# Mutating a nanobody against archaeal ribosomal protein eL18

The target is eL18, a protein of the archaeal large ribosomal subunit, and the binder is a nanobody (VHH). Every structure here is computed, and every effect is judged from the modelled interface, not measured.

Target sequence: MARKKRVNQALYDASIKLRILGKKGGGKIWTVLADMLLLPKRRRVCVNVLKINRETSPGETVAVAGKVLGNGSIDHPVTVSAYSFSSAARRKILDAGGRCISLEELAKENPKGSNIRVIR

Starting design: EVQLVESGGGLVQAGGSLRLSCAASGSISGITNMGWYRQAPGKQRVVVASITSNGEIGYSNSVKGRFTISRDNAKNTVYLQMNSLKPEDTAVYYCWLWLGSNSQYWGQGTQVTVSS

This is the structural model for those sequences.
């Protein structure tokens, strides 16, 4: 059973959940994010808090179809939705007054996907 | 509409303590974050501490180890215990909250003054 080769089961499960929520809620963003989660390992999205800080204003919501890493700093509150967060990234986002949620949680909060910035 | 009522501010000597509270009411279903900002004279409003609905807590570096935020979900109330106060902590402290995506609300503010 070559689980690592073709299938990260958690990624596939997350992708399937997003597609279902996207179909029910009408937001095409969720299908796009679901496809991005399944990119080959070397093309998977990894975003540092530095990029989030640079590309957002206070109170914005961002979606990352991948991992958020802790390099750099973030100095304003952002709702960051991602597949996973490093412990450093989570700490920095929270200390800036933001929050860290899963893509599934965001899709449930905002089914149509309005006012969400996708960062890759 | 959302109403936020702060209390607990005042004048205190350096090294002293204050406890702020903020009660939220009105159309407040779906609060994701509650917390405190402060604004010193002539400066921008900055984050002091925040707590999410899941109990995750963040502090600015300037207050870590001295301030403690807590939340009573049944009362929709957030508290800020401020210990070891310094003159640099002098500011108007604002309660704030988020309701879902991008909906932020602010209280009127309460003055905290720390004398040397």
């Amino acid at each position: 059973m070559a689980r690592k080769k073709r299938v990260n089961q958690a990624l596939y499960d997350a992708s399937i959940k997003l597609r279902i929520l996207g179909k029910k809620g009408g937001g095409k963003i969720w299908t796009v994010l679901a496809d991005m989660l399944l990119l080959p390992k070397r093309r998977r999205v990894c975003v540092n808090v530095l990029k989030i800080n640079r590309e957002t204003s206070p109170g914005e919501t961002v979606a990352v179809a991948g991992k958020v890493l802790g390099n750099g700093s973030i100095d304003h509150p952002v709702t960051v939705s991602a597949y996973s967060f490093s412990s450093a990234a989570r700490r920095k986002i929270l200390d800036a007054g933001g929050r860290c949620i899963s893509l599934e949680e965001l899709a449930k909060e905002n089914p149509k996907g309005s006012n969400i910035r996708v960062i890759r | 509409e959302v109403q936020l009522v702060e209390s607990g501010g005042g004048l205190v000597q350096a090294g002293g303590s204050l406890r702020l509270s903020c009660a939220a009411s009105g159309s407040i279903s779906g609060i994701t974050n509650m917390g405190w900002y402060r604004q010193a004279p002539g400066k921008q409003r900055v984050v002091v501490a925040s707590i999410t609905s899941n109990g995750e807590i963040g502090y600015s570096n300037s207050v870590k180890g001295r301030f403690t935020i807590s939340r009573d979900n049944a009362k929709n109330t957030v508290y800020l215990q401020m210990n070891s106060l310094k003159p640099e902590d002098t500011a108007v402290y604002y309660c704030w909250l988020w309701l879902g995506s991008n909906s932020q609300y602010w209280g009127q503010g309460t003055q905290v003054t720390v004398s040397s």

Numbering runs sequentially along each chain, without an antibody scheme.

In the starting design's CDR1, T32 rests on target R99, and N33 hydrogen-bonds to the backbone of target G97 and G98. In CDR2, E56 forms a salt bridge with target R90, while I57 and Y59 make backbone hydrogen bonds to target R91 and D95, respectively. Framework V47 lies against target A96, and framework K64 pairs with target D95. In CDR3, W96 covers target G97, and W98 spans the patch around target P77.

Each round mutates the incumbent, the best binder design so far.

## Round 1: G58D

Binder G58 grazes target R91, L94 and D95. What does aspartate do here?

Prediction: The effect is strongly negative, and no reliable pose emerges. Glycine probably lets CDR2 approach the target helix closely, whereas aspartate adds bulk and a like charge near target D95.

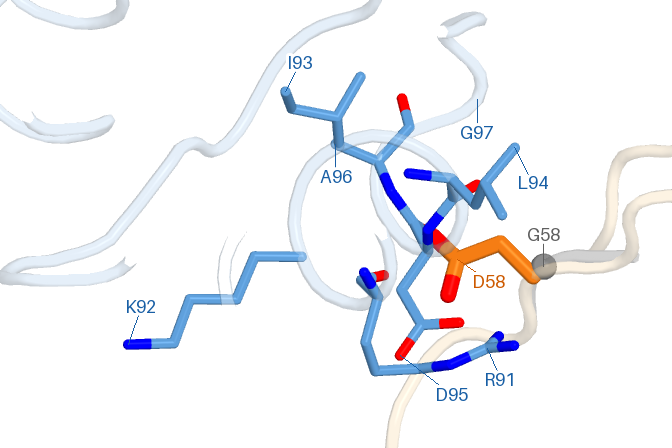
G58D laid onto the earlier pose, with the old residue gray, the new one orange and target R91 through G97 blue. Throughout, dashed lines are the polar contacts of just the one model drawn; a bond that most other predictions lack is treated as absent in the text.

## Round 2: M34E, N102G

Binder M34 has no lasting target contact, and N102 brushes target G59, E60, T61 and N115. How do glutamate and glycine fare in their places?

Prediction: The effect is positive, and this design becomes the incumbent. Neither new residue holds a target contact, and binder W98 leaves target T79. The contacts do not explain the gain or show which mutation supplies it.

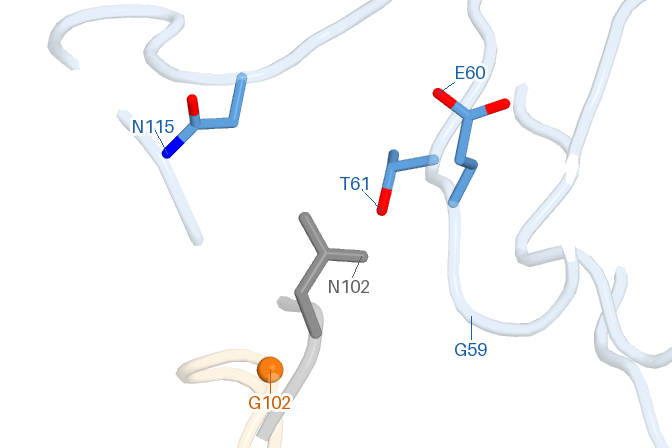
N102G beside target G59, E60, T61 and N115.

## Round 3: N33Q, S50A, I57L, Y59N

Binder N33 hydrogen-bonds to the target backbone at G97 and G98, as S50 does at target L94. Binder I57 and Y59 make backbone bonds to target R91 and D95. What follows from changing all four?

Prediction: Their joint effect is negative. Q33 keeps the bond to target G98 and N59 the bond to target D95, but A50 and L57 make only glancing contact. The lost hydrogen bonds may outweigh gains elsewhere, including one from binder Y37 to target G97.

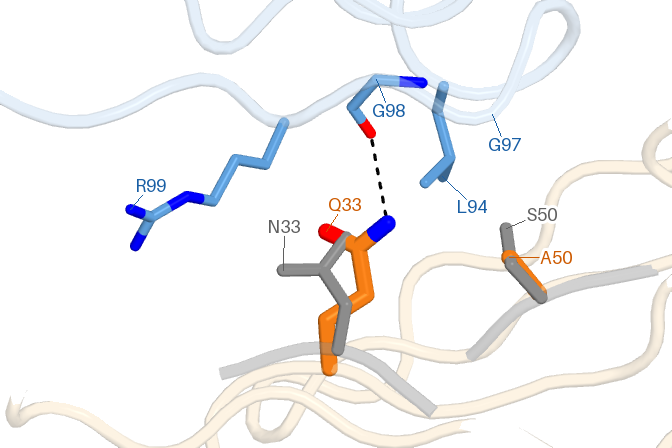
N33Q and S50A near target L94, G97 and G98, with the old binder laid onto the new pose.

## Round 4: S50E, Y59L

Binder S50 bonds to the backbone of target L94, and Y59 makes a backbone bond to target D95. What if they become glutamate and leucine?

Prediction: A large negative effect results, with no dependable pose. Glutamate is the likelier cause, since it is longer than serine and cannot donate a hydrogen bond when charged, but it is not tested alone.

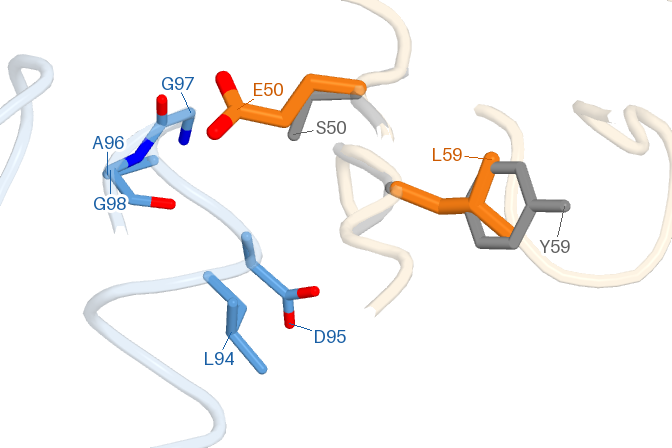
S50E and Y59L laid onto the earlier pose, beside target L94 through G98.

## Round 5: T32D, I57V, W98V, Q104N

Binder T32 rests on target R99, and I57 bonds to target R91. W98 covers target G59, P77 and V78, while Q104 skims target G59. How does this combination perform?

Prediction: It has a strongly negative effect, leaving the binder's placement uncertain. All three CDRs change at once, so no single cause can be identified.

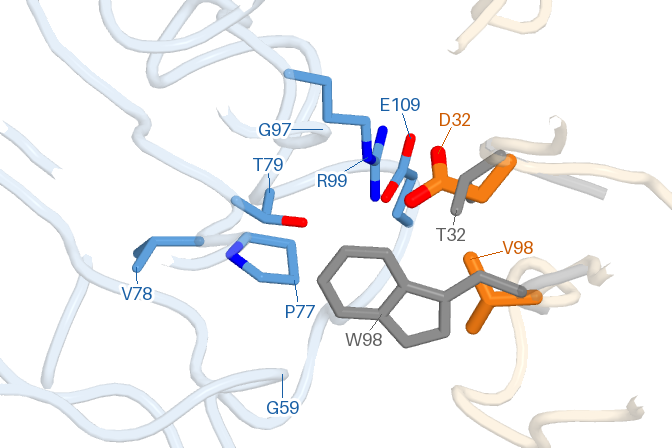
W98V and T32D laid onto the earlier pose, near target G59, P77 and R99.

## Round 6: W98L

Binder W98 lies across target G59, P77 and V78. What happens when leucine replaces its large ring system?

Prediction: The effect is positive, and W98L joins the incumbent. L98 only brushes target G59 and P77, while binder W96 now settles against target P77. The smaller side chain may let that nearby tryptophan fit better.

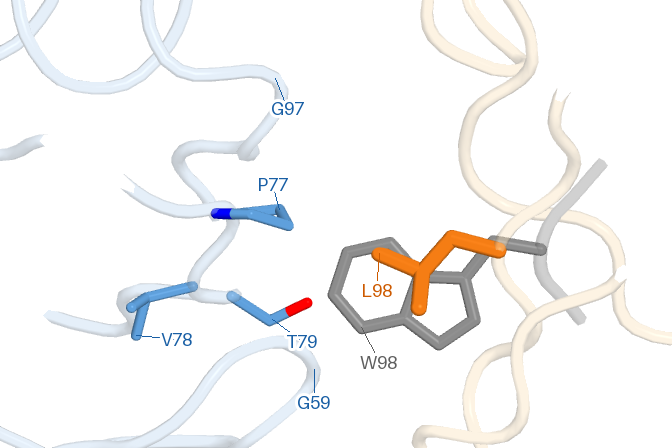
W98L with target G59, P77, V78, T79 and G97.

## Round 7: G30S, N33Q, T52L, L98W

Binder G30 has no stable contact, and N33 bonds to target G97 and G98. T52 grazes target L94, G98 and R99, and L98 grazes target G59 and P77. What do these mutations do together?

Prediction: Their effect is sharply negative, and the pose is unresolved. L98W reverses the previous gain, and the larger Q33 and L52 may crowd the target loop.

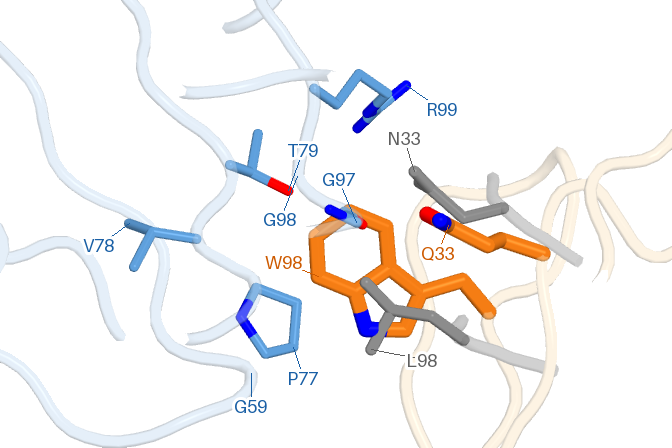
L98W and N33Q near target G59, P77, G97 and G98.

## Round 8: N33E, Y59H

Binder N33 bonds to the backbone of target G97 and G98, and Y59 to target D95. How do glutamate and histidine compare?

Prediction: The pair has a strongly negative effect and yields no trustworthy pose. Asparagine's amide can donate hydrogen bonds to backbone carbonyls that a carboxylate would repel. That may explain the loss, although Y59H could contribute.

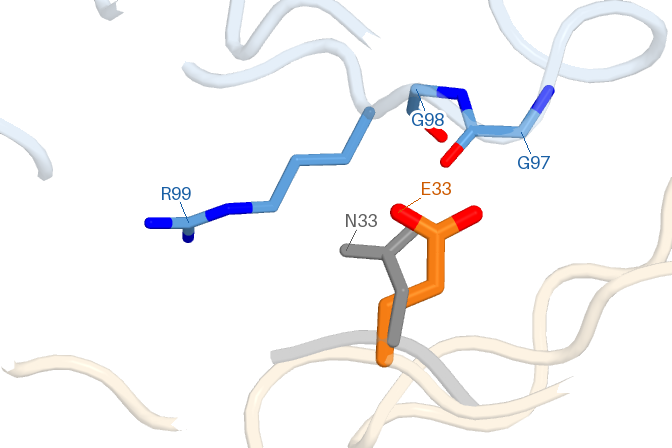
N33E laid onto the earlier pose, beside target G97, G98 and R99.

## Round 9: Q104P

Binder Q104 lightly touches target P58, G59 and P77. What does proline bring?

Prediction: Its effect is negative. P104 skims only target P58, although contacts appear elsewhere, including a hydrogen bond from binder S101 to target T61. Proline's constrained backbone may bend CDR3 unfavorably.

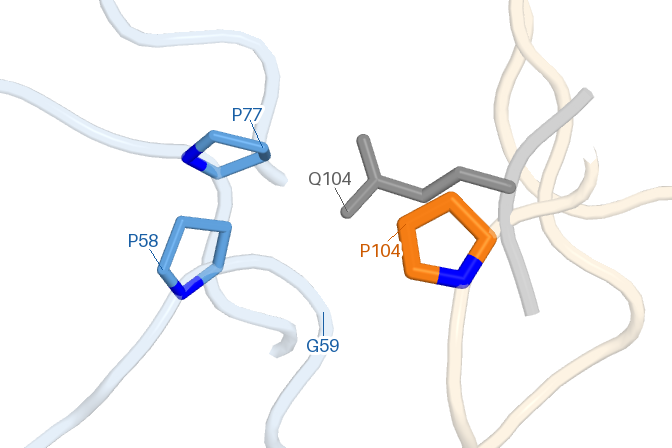
Q104P with target P58, G59 and P77.

## Round 10: T32H

Binder T32 sits against target R99. What changes with histidine?

Prediction: The effect is negative, even though H32 keeps the packing and adds a hydrogen bond to target R99. The contacts alone do not account for this, but the ring may fit less comfortably than compact threonine.

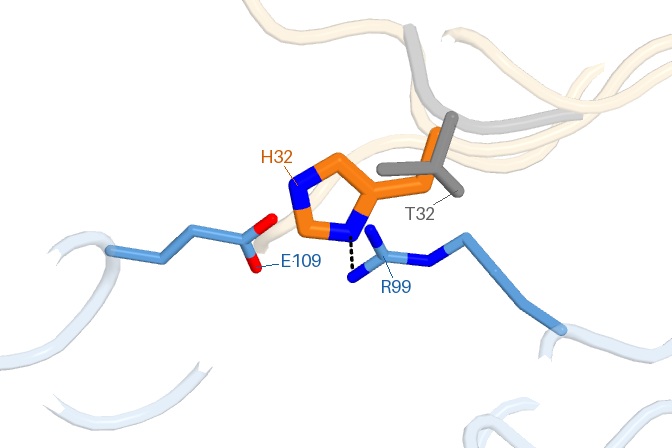
T32H beside target R99 and E109.

## Round 11: G58A, Y59N, L98I, G102E

Binder G58 brushes target L94 and D95, and Y59 bonds to the latter. L98 grazes target G59 and P77, and G102 grazes target G59. What is their combined effect?

Prediction: It is strongly negative, with no credible pose. As in round 1, binder position 58 may lack room for a side chain, though the other mutations could share the blame.

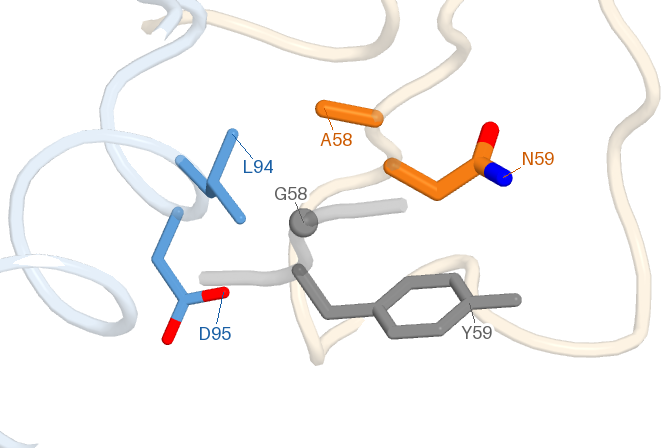
G58A and Y59N beside target L94 and D95.

## Round 12: T32W, S50D, G100K, G102A

Binder T32 rests on target R99. Lighter contacts link S50 to target L94 and G97, G100 to target T61 and R99, and G102 to target G59. What if all four grow?

Prediction: The effect is heavily negative, and the binder adopts a different pose. W32 meets target R19 and K23, D50 hydrogen-bonds to target Y12, and A102 lies on target I20 and K23. The enlarged residues probably suit the original site poorly.

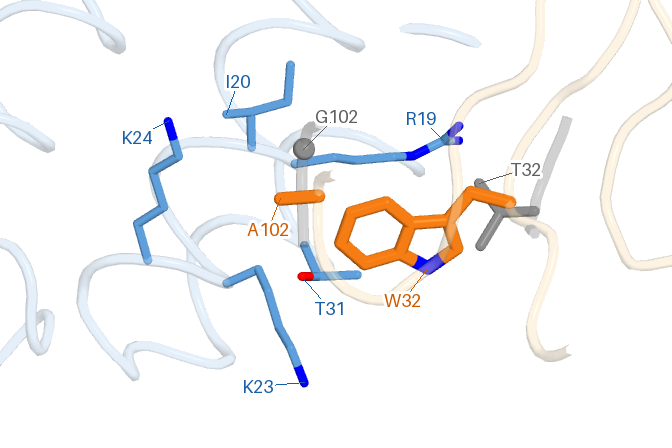
T32W and G102A near target R19, I20 and K23, with the old binder laid onto the new pose.

## Round 13: T52Y

Binder T52 just reaches target L94, G98 and R99. How does tyrosine fare?

Prediction: This mutation alone has a large negative effect, and no reliable pose remains. Despite threonine's light contacts, there is probably too little space for an aromatic ring, which also fits the result with T52L in round 7.

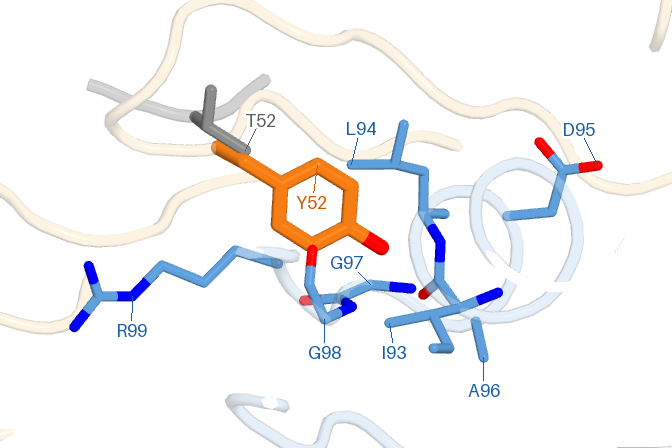
T52Y laid onto the earlier pose, beside target I93 through R99.

## Round 14: S50R, Y59D, L98F, G102P

Binder S50 skims target L94 and G97, and Y59 bonds to target D95. L98 and G102 both brush target G59, with L98 also reaching target P77. What comes of replacing them?

Prediction: The effect is severely negative, and the binder cannot be placed with confidence. Arginine may crowd the interface and aspartate may repel target D95, but neither is tested alone.

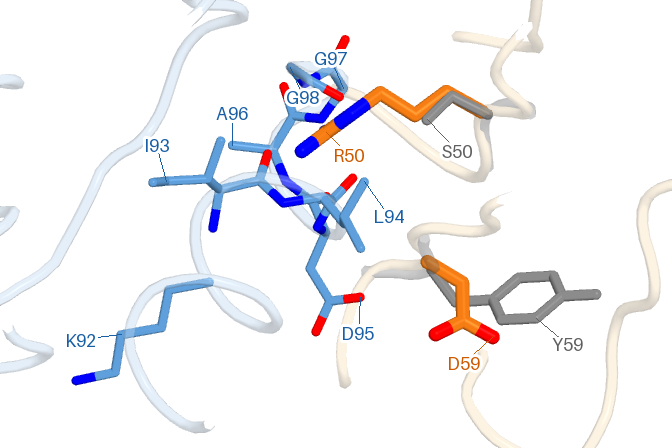
S50R and Y59D laid onto the earlier pose, beside target K92 through G98.

## Round 15: T32I

Binder T32 leans on target R99. What does isoleucine, similarly branched but nonpolar, do?

Prediction: A strongly negative effect follows. I32 still meets target R99, but binder W96 loses its packing against target P77. Threonine's small size or hydroxyl may help seat the wider interface.

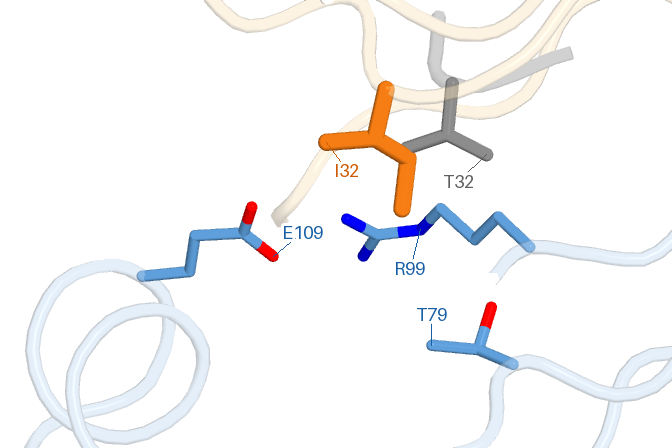
T32I with target T79, R99 and E109.

## Round 16: L99F

Binder L99 makes no persistent target contact. What happens with phenylalanine?

Prediction: The effect is about neutral, so the incumbent stays. F99 also lacks a lasting contact, which may explain the tolerance. Binder Y37 gains packing on target P77, and binder Q104 bonds to the backbone of target P58, without clear benefit.

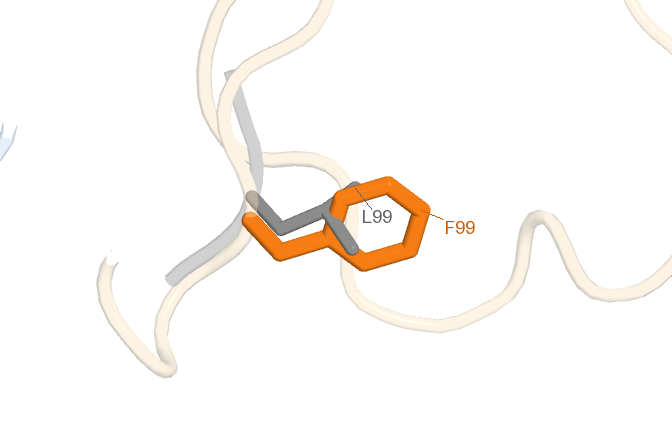
L99F, with no target residue close enough to draw.

## Round 17: G30S, I57K, L99F, G100R

Binder G30 and L99 hold no steady contacts. I57 now only grazes target L94, and G100 brushes target T61 and R99. How does this set perform?

Prediction: The effect is positive, and all four mutations enter the incumbent. S30 and F99 stay largely clear of the target, K57 grazes target L94, and R100 lies against target E109. Arginine near that acidic residue plausibly helps, but its contribution is not isolated.

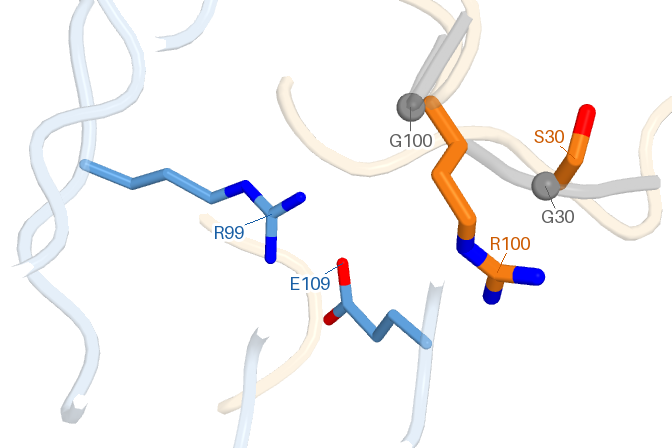
G100R and G30S with target R99 and E109.

## Round 18: T32L, L98I, R100F, G102P

Binder T32 rests on target R99, and R100 on target E109. L98 skims target G59, P77 and G97, and G102 skims target G59. What do nonpolar replacements do?

Prediction: Together they have a strongly negative effect. L32 still meets target R99, and F100 covers target E109 and N110, but I98 loses steady contact and binder W96 leaves target P77. That last loss echoes T32I, and removing the positive charge near target E109 may add to the cost.

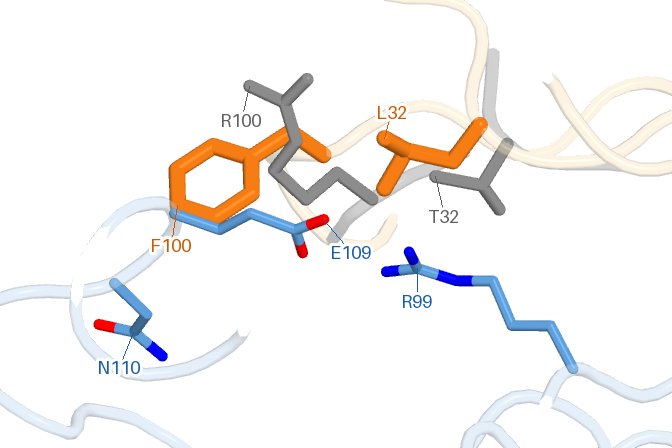
R100F and T32L with target R99, E109 and N110.

## Round 19: N33W, S50L

Binder N33 bonds to the backbone of target G97 and G98, while S50 brushes target L94 and G97. What if they become tryptophan and leucine?

Prediction: The effect is deeply negative, with no dependable pose. Both mutations put bulk where small polar residues face the target backbone, probably preventing a close approach.

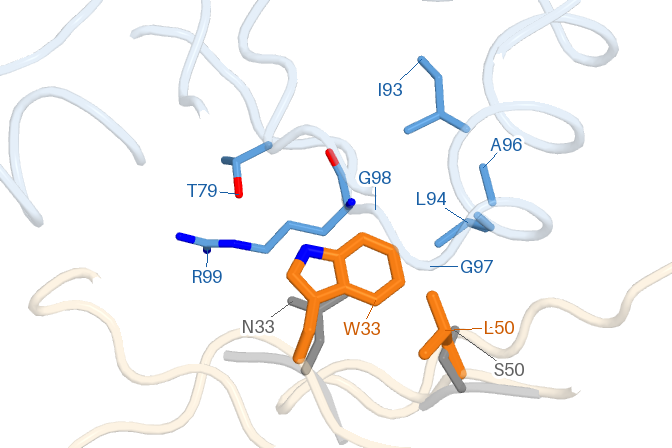
N33W and S50L laid onto the earlier pose, near target L94, G97 and G98.

## What eL18 wants from a binder

The best design comes from round 17 and carries G30S, M34E, I57K, W98L, L99F, G100R and N102G. Relative to the start, the predicted effect is strongly positive, and the interface is modelled with confidence.

Final design: EVQLVESGGGLVQAGGSLRLSCAASGSISSITNEGWYRQAPGKQRVVVASITSNGEKGYSNSVKGRFTISRDNAKNTVYLQMNSLKPEDTAVYYCWLLFRSGSQYWGQGTQVTVSS

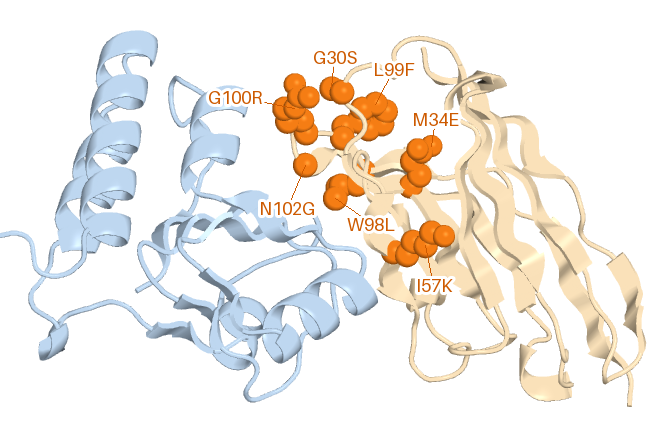
The final complex, with the target pale blue, the binder pale orange and side chains that differ from the start as orange spheres.

The predictions favor a close fit around the target helix and loop running from R90 to R99. Binder N33 offers an amide to the backbone of target G97 and G98, while compact T32 and T52 rest on target R99. Binder E56 and K64 form salt bridges with target R90 and D95, and Y59 adds a backbone bond to the latter. Binder V47 supplies nonpolar packing on target A96, as W96 does on target P77 and G97. Of these, V47, E56, K64 and W96 are never varied, so their roles rest on contacts alone.

In CDR3, the predictions prefer leucine to tryptophan at 98. Arginine at 100, facing target E109, and glycine at 102 are supported only as parts of combinations, while binder position 99 accepts leucine or phenylalanine.

The predictions argue against replacing binder T32, enlarging T52 or giving G58 a side chain. Combined mutations also suggest keeping N33, S50 and Y59. Across this central patch, they favor small, mostly polar residues over added bulk or charge.